Reshaping an antibody interface against a hemolysin-type calcium-binding region

The target was a bacterial hemolysin-type calcium-binding region: MQHVLTNVDAEYFGSANGTEFQLDNVSYFTNQHAGLHGGAGIDTLKLTGAGQTLDVSKLLNVGGHDKITSIEVIDITGVGNNTLKLSMRDVLELGHENVFRNDGHTQLMVNGNAGDRVELSGMSGLAIGKGQWTNQGLISLNGQAYMVYENAALHVELLVQSSISTQLV

The starting antibody Fv, with heavy (H:) and light (L:) chains each numbered sequentially, was: VH: QVQLVESGGGVVQPGRSLRLSCAASGFTLSIINMHWVRQAPGKGLEWVAVILKKDGKTYSVDSVKGRFTISRDNSKNTLFLQMNSLRAEDTAVYYCAKELGGIGSEDMGLVWGQGTTVTVSS VL: QSVLTQPPSVSAAPGQKVTISCSGSSSDNWADYSSWYQQLPGTAPKLLIYDDNKRASGIPDRFSGSKSGTSTTLGITGLQTGDEADYYCGTEDLANWRWVFGGGTKLTVL

Structure prediction before any mutation:
Amino acid sequence: MQHVLTNVDAEYFGSANGTEFQLDNVSYFTNQHAGLHGGAGIDTLKLTGAGQTLDVSKLLNVGGHDKITSIEVIDITGVGNNTLKLSMRDVLELGHENVFRNDGHTQLMVNGNAGDRVELSGMSGLAIGKGQWTNQGLISLNGQAYMVYENAALHVELLVQSSISTQLV
Amino acid sequence: QVQLVESGGGVVQPGRSLRLSCAASGFTLSIINMHWVRQAPGKGLEWVAVILKKDGKTYSVDSVKGRFTISRDNSKNTLFLQMNSLRAEDTAVYYCAKELGGIGSEDMGLVWGQGTTVTVSS
Amino acid sequence: QSVLTQPPSVSAAPGQKVTISCSGSSSDNWADYSSWYQQLPGTAPKLLIYDDNKRASGIPDRFSGSKSGTSTTLGITGLQTGDEADYYCGTEDLANWRWVFGGGTKLTVL
């Protein structure tokens, strides 16, 4: 099922069989009641507009709620070069266990084209030096190549399509 | 205004069951991690269980695993703790707690209800 | 056996300042931040400080928080008799999706 979103102050809910939310402008999330909720299945947030920057950290825990839930794939293959910003906390909170690989990790997938970017930040805490991502190399999933970024202690991984330039920040 | 109101506590014999409720208002509880935390008389705070916003998975402290079940009813905006096979060491005030949200996704802390008292004795 | 360590008690006179420490170790649970809670006698815990140093809504600025390494500190200036309470630090263990608390510090205002 596909939802083509307009910049309307409304929440959108997915079906049980996987939903693709198509968004042409990330300014949708500045609306007070904005929210995209995938529900069951593998759900996708797809940026279709040009030159978009999506910062997931500004969408989670906003005023006591999340503006995105149950989204397993973030697709930035839209027009032009798009940027996705994620922290380790964002992947832990948004991702789900064993969605794409049966390895016991919380997982989130990012699809994109050459020229697209992911800015991937770590985490600090009371245990100094434990909040780092490690690059585990390429794997093949459904005929596509993905770079695996992992933190083994937190059982978390981000699967980034190999065409994307990822910067560890 | 965020409010969390616990109910369902009482005095019960060992081996019996109780179900605690936490009525939430001022936010939608299904989009935030929700916890139960307990405090035995004269003791500190002990985390009991969580239900995750992202997938509804639950985790609990080892001492209650298999006996306590955290759940929610989204239509009533209510969190539950089903407590089976109660033991004397489960005697405590039980608090419902929500993770703090705010501008910027990293604002982390707990906002607490008033608590409900569970006493397990013969 | 990962715990957050707090002194069991502190005391000071009205108008004075106290600090309450909270420490973990490098082998302790993975934690992203710290928070502080006040529990007045017979009441539920109340959030004072989140994200190490940010005051919750309605908390006066004589309450402060700071972090250095694996240690955080709650500071209270201008002590009042109404500040007599138990104080807890807390953090989230993201590897296990649980909250971890210090043992609590009883503040006595003499």

All structures and changes in binding were predicted by computation, and none was confirmed by measurement.

Step 1 made the edit L:W30Y. Judged against the starting design, it conferred diminished predicted binding. Neither the tryptophan nor the tyrosine version of this CDR-L1 position could be placed reliably on the target, so contacts offered no explanation. The starting design remained the incumbent, the design on which the next edits were made.

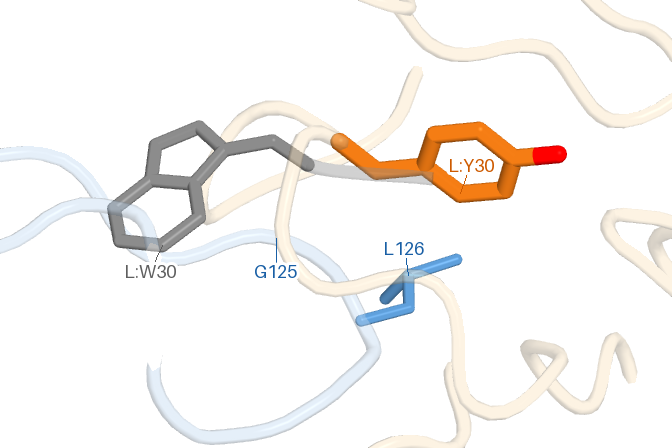
L:W30Y is shown near target Gly125 and Leu126, with the old binder laid onto the new pose, the old side chain gray, the new one orange and target residues blue. Only one of the repeated predictions is pictured each time, with dashes for its possible hydrogen bonds; the text goes by what most predictions agree on, which may be fewer bonds.

Step 2 combined H:I32Y and L:D28Y. For this variant, the interface was predicted to bind worse. CDR-H1 and CDR-L1 each gained an aromatic ring, but the binding geometry stayed uncertain, and both edits were dropped.

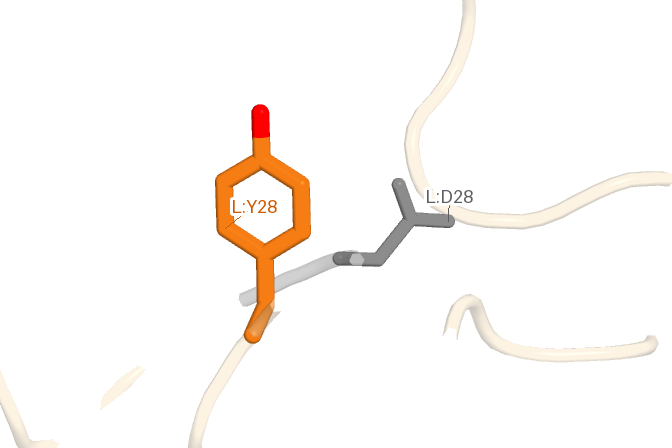
L:D28Y is shown with no target residue close enough to draw.

Step 3 tested L:D32Y, and the takeaway was that predicted binding deteriorated. The edit exchanged a carboxylate in CDR-L1 for a bulky neutral ring. Without a dependable pose, the loss could not be traced to a contact. The incumbent stood.

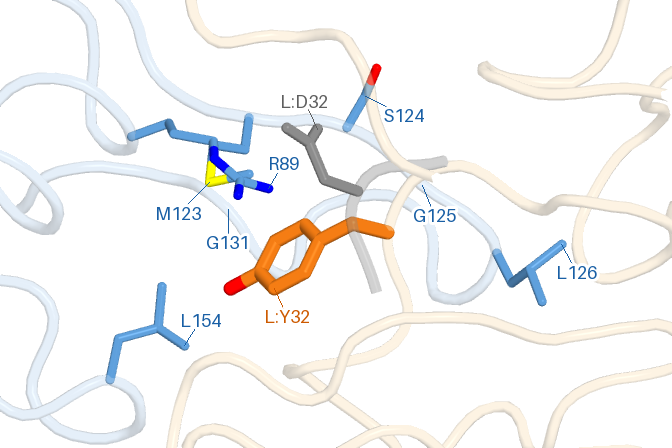
L:D32Y is shown with target Arg89, Met123 to Leu126, Gly131 and Leu154.

Step 4 placed H:G101L in CDR-H3 and L:W97M in CDR-L3. With these edits, the binder was expected to bind less avidly. One enlarged a flexible glycine and the other removed an aromatic ring, but the pose remained unresolved, and neither was kept.

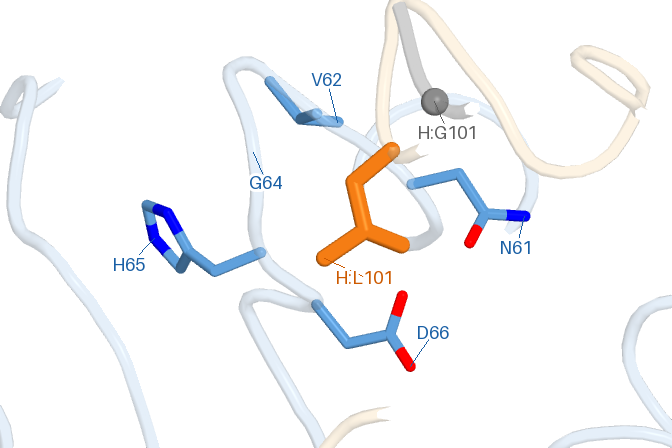
H:G101L is shown with target Asn61, Val62 and Gly64 to Asp66.

Step 5 introduced H:I31E in CDR-H1 and H:D55P in CDR-H2, giving a compromised predicted affinity. The pair added a charge to one loop and a backbone constraint to the other. No reliable complex emerged to show which mattered, and both were discarded.

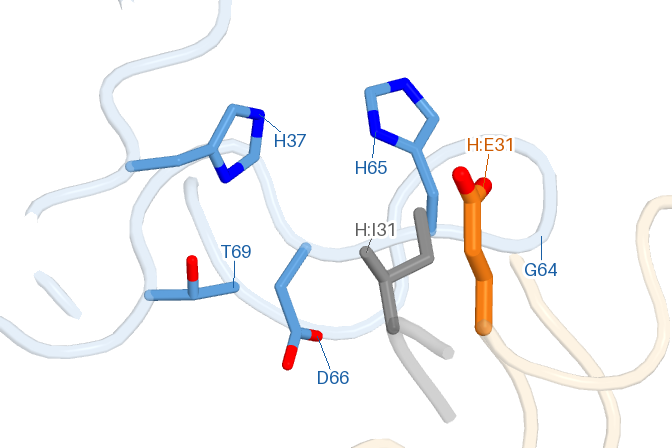
H:I31E is shown with target His37, Gly64 to Asp66 and Thr69.

In step 6 the binder took on H:I31N, and its predicted engagement with the target was greatly enhanced. A credible pose now appeared, in which H:Asn31 grazed the target loop at Gly64 and His65. A small neutral amide may have suited this polar spot better than hydrophobic isoleucine, although such faint contact did not explain so large a gain. This variant became the incumbent.

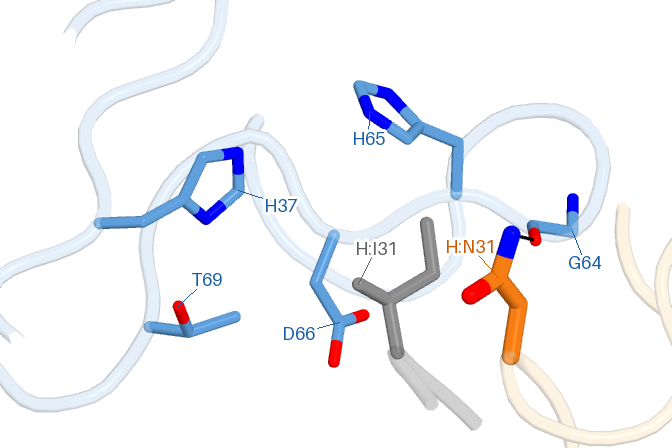
H:I31N is shown with target His37, Gly64 to Asp66 and Thr69.

Step 7 paired H:I103T with L:W97R. Judged against the incumbent, they conferred improved predicted binding. In CDR-L3, L:Trp97 had rested against target Leu92 and Glu93, whereas L:Arg97 formed a salt bridge with Glu93. In CDR-H3, H:Thr103 brushed target Ser57, Lys58 and Asn61 as isoleucine had, and also Val62. Elsewhere, H:Lys53 lost its packing on target Asp66 and its bridge to Glu93, and H:Lys57 lost its bridge to target Glu97. Arginine plausibly suited the acidic side chain on the target helix, but neither edit was tested alone. Both were carried forward.

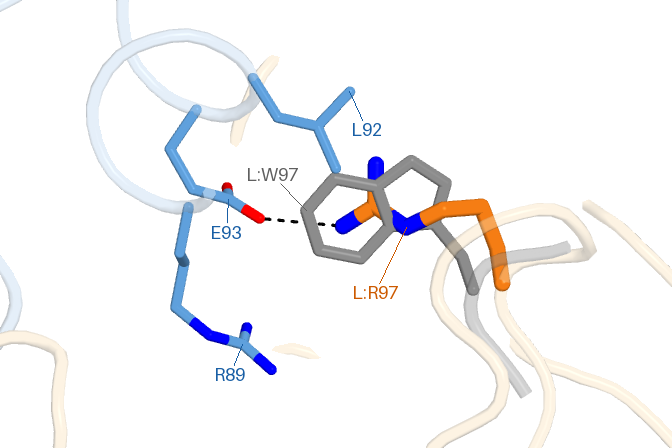
L:W97R is shown with target Arg89, Leu92 and Glu93.

Step 8 made L:W30Y and L:A31Y in CDR-L1. For this variant, the modelled interface bound better. L:Trp30 had leaned on target Ala127, while L:Tyr30 lay against Lys130, Ala153 and Leu154. L:Ala31 had only skimmed the surface, while L:Tyr31 packed against target Leu126 and made backbone-to-backbone hydrogen bonds with Leu126 and Ala127. The neighbouring L:Asp32 gained a salt bridge to target Arg89 and a backbone bond with Leu126. H:Lys57 recovered its bridge to target Glu97, although L:Leu94 stopped packing on target Arg89.

The pair appeared to seat CDR-L1 along a target loop whose backbone offered hydrogen-bond partners. Since L:W30Y alone had fared worse in step 1, its value may have depended on context, or its partner may have supplied the gain. Both edits joined the incumbent.

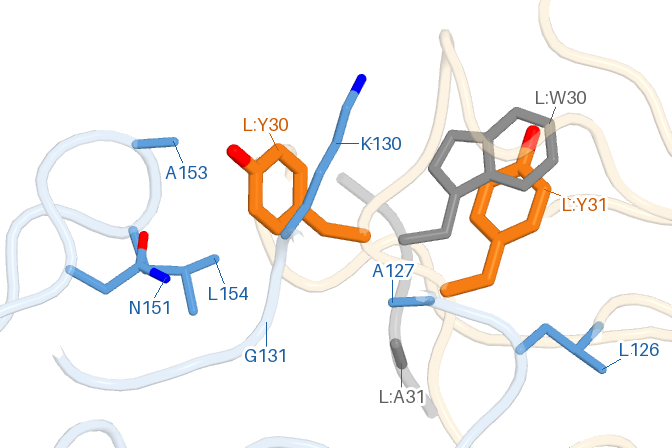
L:W30Y and L:A31Y are shown with target Leu126, Ala127, Lys130, Gly131, Asn151, Ala153 and Leu154.

Step 9 tested H:I32Y with L:S34T, and predicted binding held steady. H:Tyr32 kept isoleucine's packing on target Gly64 and added a hydrogen bond to the Gly63 backbone. L:Thr34, like serine, scarcely reached target Leu126. The H:Asp107 backbone lost its bond to target Asn61, perhaps offsetting the new one. The incumbent was retained.

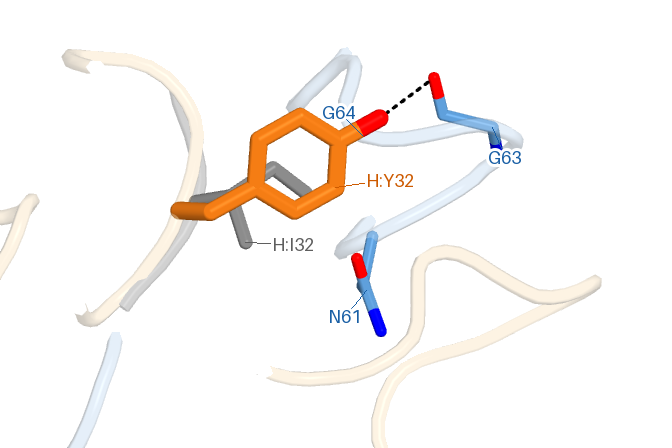
H:I32Y is shown with target Asn61, Gly63 and Gly64.

Step 10 combined L:Y30G and L:D32Y. With these edits, the binder was expected to bind far less avidly. L:Gly30 had no side chain to replace the tyrosine's packing and made no lasting contact. L:Tyr32 still lay against target Met123 but lacked aspartate's bridge to Arg89 and backbone bond with Leu126. L:Tyr31 lost its packing on target Leu126 and its bond with Ala127, and H:Asp107 lost its bond to target Asn61. Removing a ring and a charge together probably loosened the loop. Neither edit was kept.

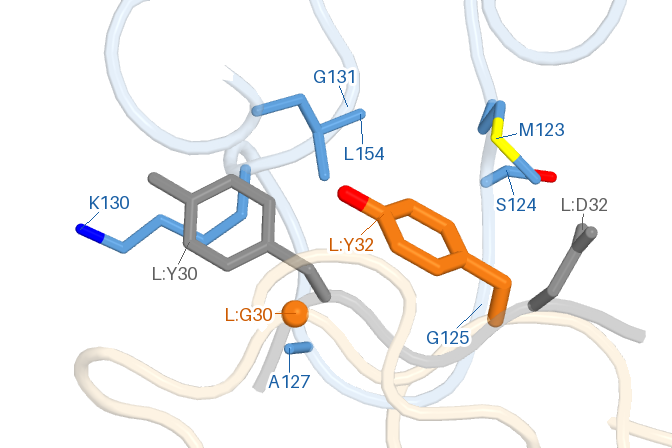
L:Y30G and L:D32Y are shown with target Met123 to Gly125, Ala127, Lys130, Gly131 and Leu154.

Step 11 introduced L:Y30W and L:D32Y, giving a compromised computed affinity. L:Trp30 found no stable contact, and L:Tyr32 again kept only target Met123. Framework L:Thr70 gained packing on target Leu126, but the links from L:Tyr31 to the Leu126 backbone, H:Lys57 to target Glu97 and H:Asp107 to target Asn61 disappeared. The decline was smaller than with glycine in step 10, a difference that direct contacts at L:30 did not explain. The incumbent stood.

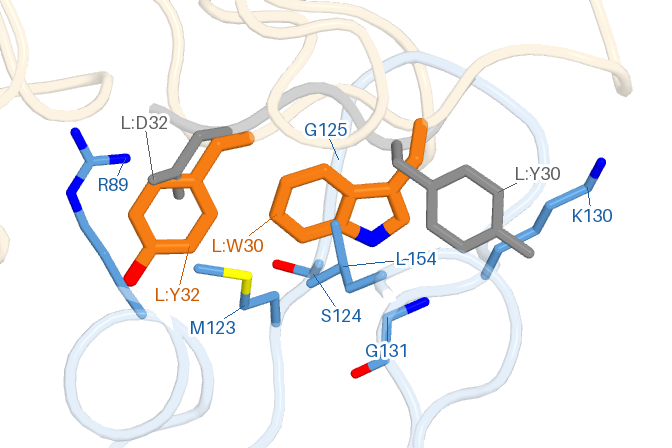
L:Y30W and L:D32Y are shown with target Arg89, Met123 to Gly125, Lys130, Gly131 and Leu154.

In step 12 the binder took on H:G102K and L:A95R, and its predicted engagement was impaired. H:Gly102 had bonded backbone to backbone with target Asn61 and Gly63. Lysine kept the first bond, lost the second, packed on Asn61 and reached the backbones of target Ser57 and Leu60. In CDR-L3, L:Arg95 packed on target Ala153, which alanine had merely grazed. However, H:Gly104 and H:Asp107 each lost a bond to target Asn61, suggesting that the new contacts came at the expense of the close backbone fit of CDR-H3. Both edits were dropped.

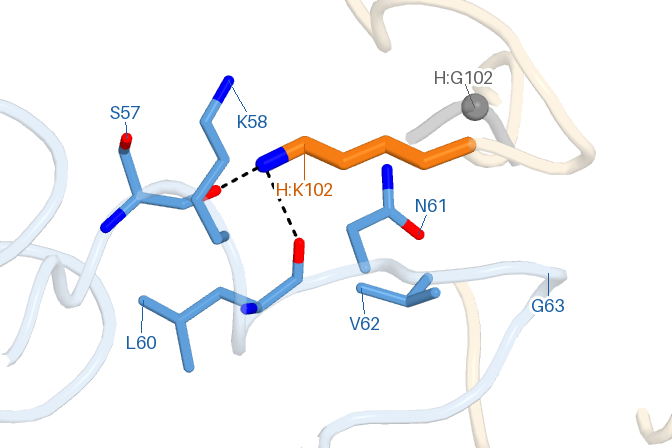
H:G102K is shown with target Ser57, Lys58 and Leu60 to Gly63.

Step 13 paired H:G104P with L:D32Y. Judged against the incumbent, they conferred sharply diminished predicted binding. H:Gly104 had made two backbone hydrogen bonds to target Asn61; proline, which is rigid and lacks an amide hydrogen, instead rested on Ser57. L:Tyr32 packed on target Arg89 and Met123 without aspartate's polar contacts. H:Gly102, H:Asp107 and L:Tyr31 each lost a backbone bond, so both loops seemed disturbed. A new bridge from H:Glu99 to target Arg89 and extra framework packing on target Leu126 did not compensate, and the pair was discarded.

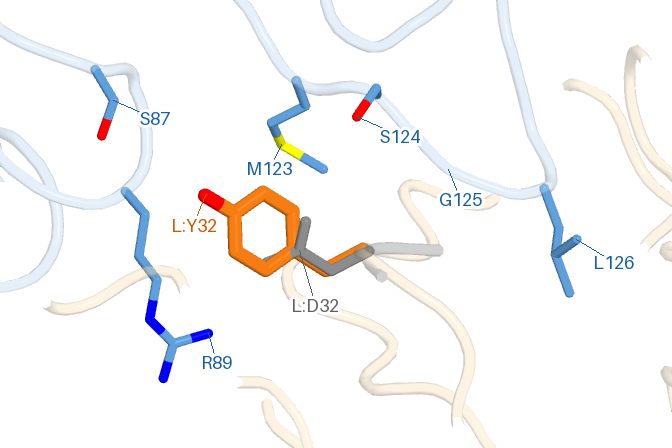
L:D32Y is shown with target Ser87, Arg89 and Met123 to Leu126.

Step 14 made H:T103W and L:Y31I. For this variant, the modelled interface bound worse. Despite its size, H:Trp103 remained as peripheral as threonine. L:Ile31 still packed on target Leu126 but lost both backbone bonds, perhaps because a beta-branched residue fitted the loop poorly. Framework L:Lys67 also lost its bond to the target Gly125 backbone. Around target Arg89, L:Leu94 regained packing and L:Arg97 no longer held a like charge nearby, but this was not enough. The incumbent remained.

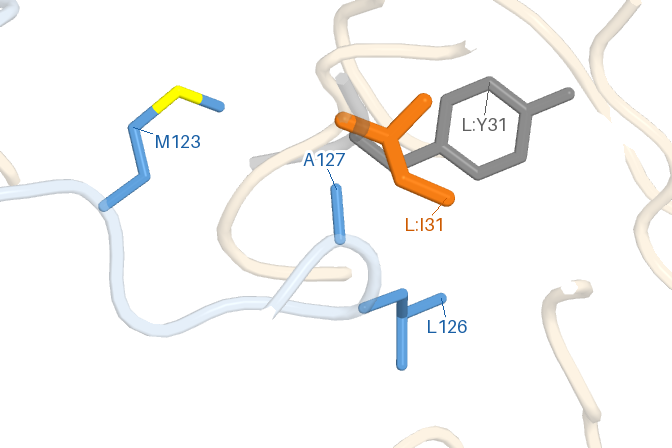
L:Y31I is shown with target Met123, Leu126 and Ala127.

Step 15 tested H:N31D with L:Y31F, and the takeaway was that predicted binding held steady. H:Asp31 turned a glancing contact with target His65 into a hydrogen bond. L:Phe31 kept tyrosine's packing and both backbone bonds, suggesting that the hydroxyl was dispensable. H:Lys54 gained packing on target His96, while L:Thr70 lost it on target Ile128. Neither edit was adopted.

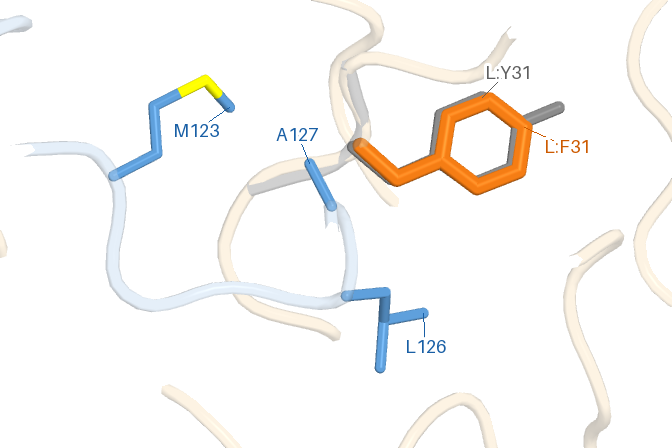
L:Y31F is shown with target Met123, Leu126 and Ala127.

Step 16 combined L:N29Y and L:E92G. With these edits, the binder was expected to bind much less avidly. L:Tyr29 in CDR-L1 touched the target only lightly, as asparagine had. In CDR-L3, L:Glu92 had formed a salt bridge with target Arg89, whereas glycine made no persistent contact. L:Tyr31 also lost both backbone bonds. These losses apparently outweighed a restored bridge from H:Lys53 to target Glu93 and new packing of L:Thr72 on target Leu126. Both edits were set aside.

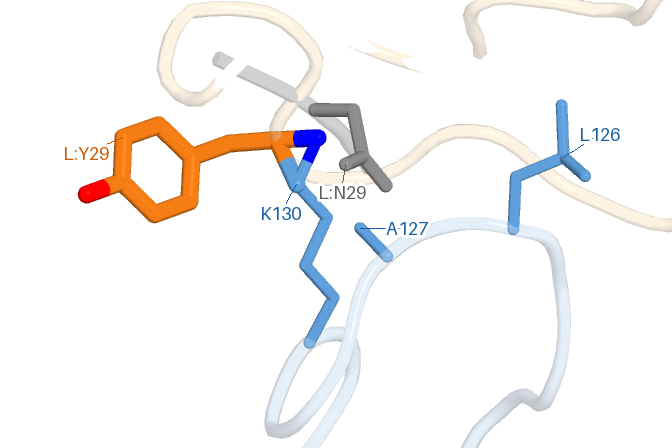
L:N29Y is shown with target Leu126, Ala127 and Lys130.

The best design overall was the incumbent from step 8, carrying H:I31N, H:I103T, L:W30Y, L:A31Y and L:W97R. It had a confidently modelled interface and was predicted to bind far better than the start. Its sequence was: VH: QVQLVESGGGVVQPGRSLRLSCAASGFTLSNINMHWVRQAPGKGLEWVAVILKKDGKTYSVDSVKGRFTISRDNSKNTLFLQMNSLRAEDTAVYYCAKELGGTGSEDMGLVWGQGTTVTVSS VL: QSVLTQPPSVSAAPGQKVTISCSGSSSDNYYDYSSWYQQLPGTAPKLLIYDDNKRASGIPDRFSGSKSGTSTTLGITGLQTGDEADYYCGTEDLANRRWVFGGGTKLTVL

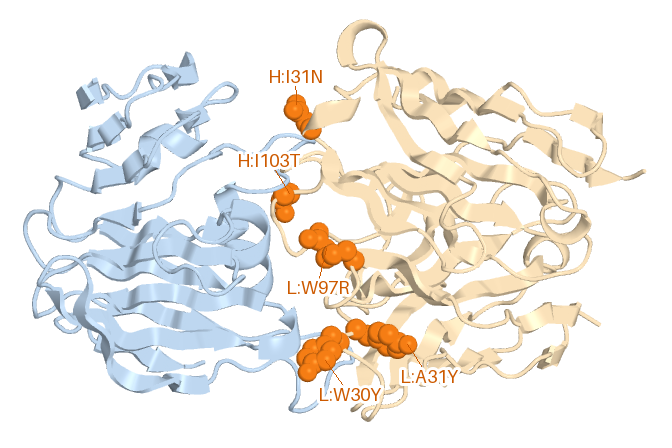
The final complex is shown with the target pale blue, the binder pale orange and side chains that differ from the start as orange spheres.

The predictions favored a binder that met two target loops backbone to backbone and matched the charges on a target helix. Around target Asn61, they favored glycine at H:102 and H:104, with a small polar residue, asparagine or aspartate, at H:31 beside target His65. Around target Leu126, they favored tyrosine or phenylalanine at L:31, accompanied by tyrosine at L:30 against target Lys130, Ala153 and Leu154. On the helix, they favored acidic L:Asp32 and L:Glu92 facing target Arg89, and basic L:Arg97 facing target Glu93. The clearest thing to avoid was tyrosine at L:32, which fared worse alone and in every pairing. On the weaker evidence of paired edits, the predictions also disfavored lysine at H:102, proline at H:104, isoleucine at L:31, and glycine at L:30 or L:92.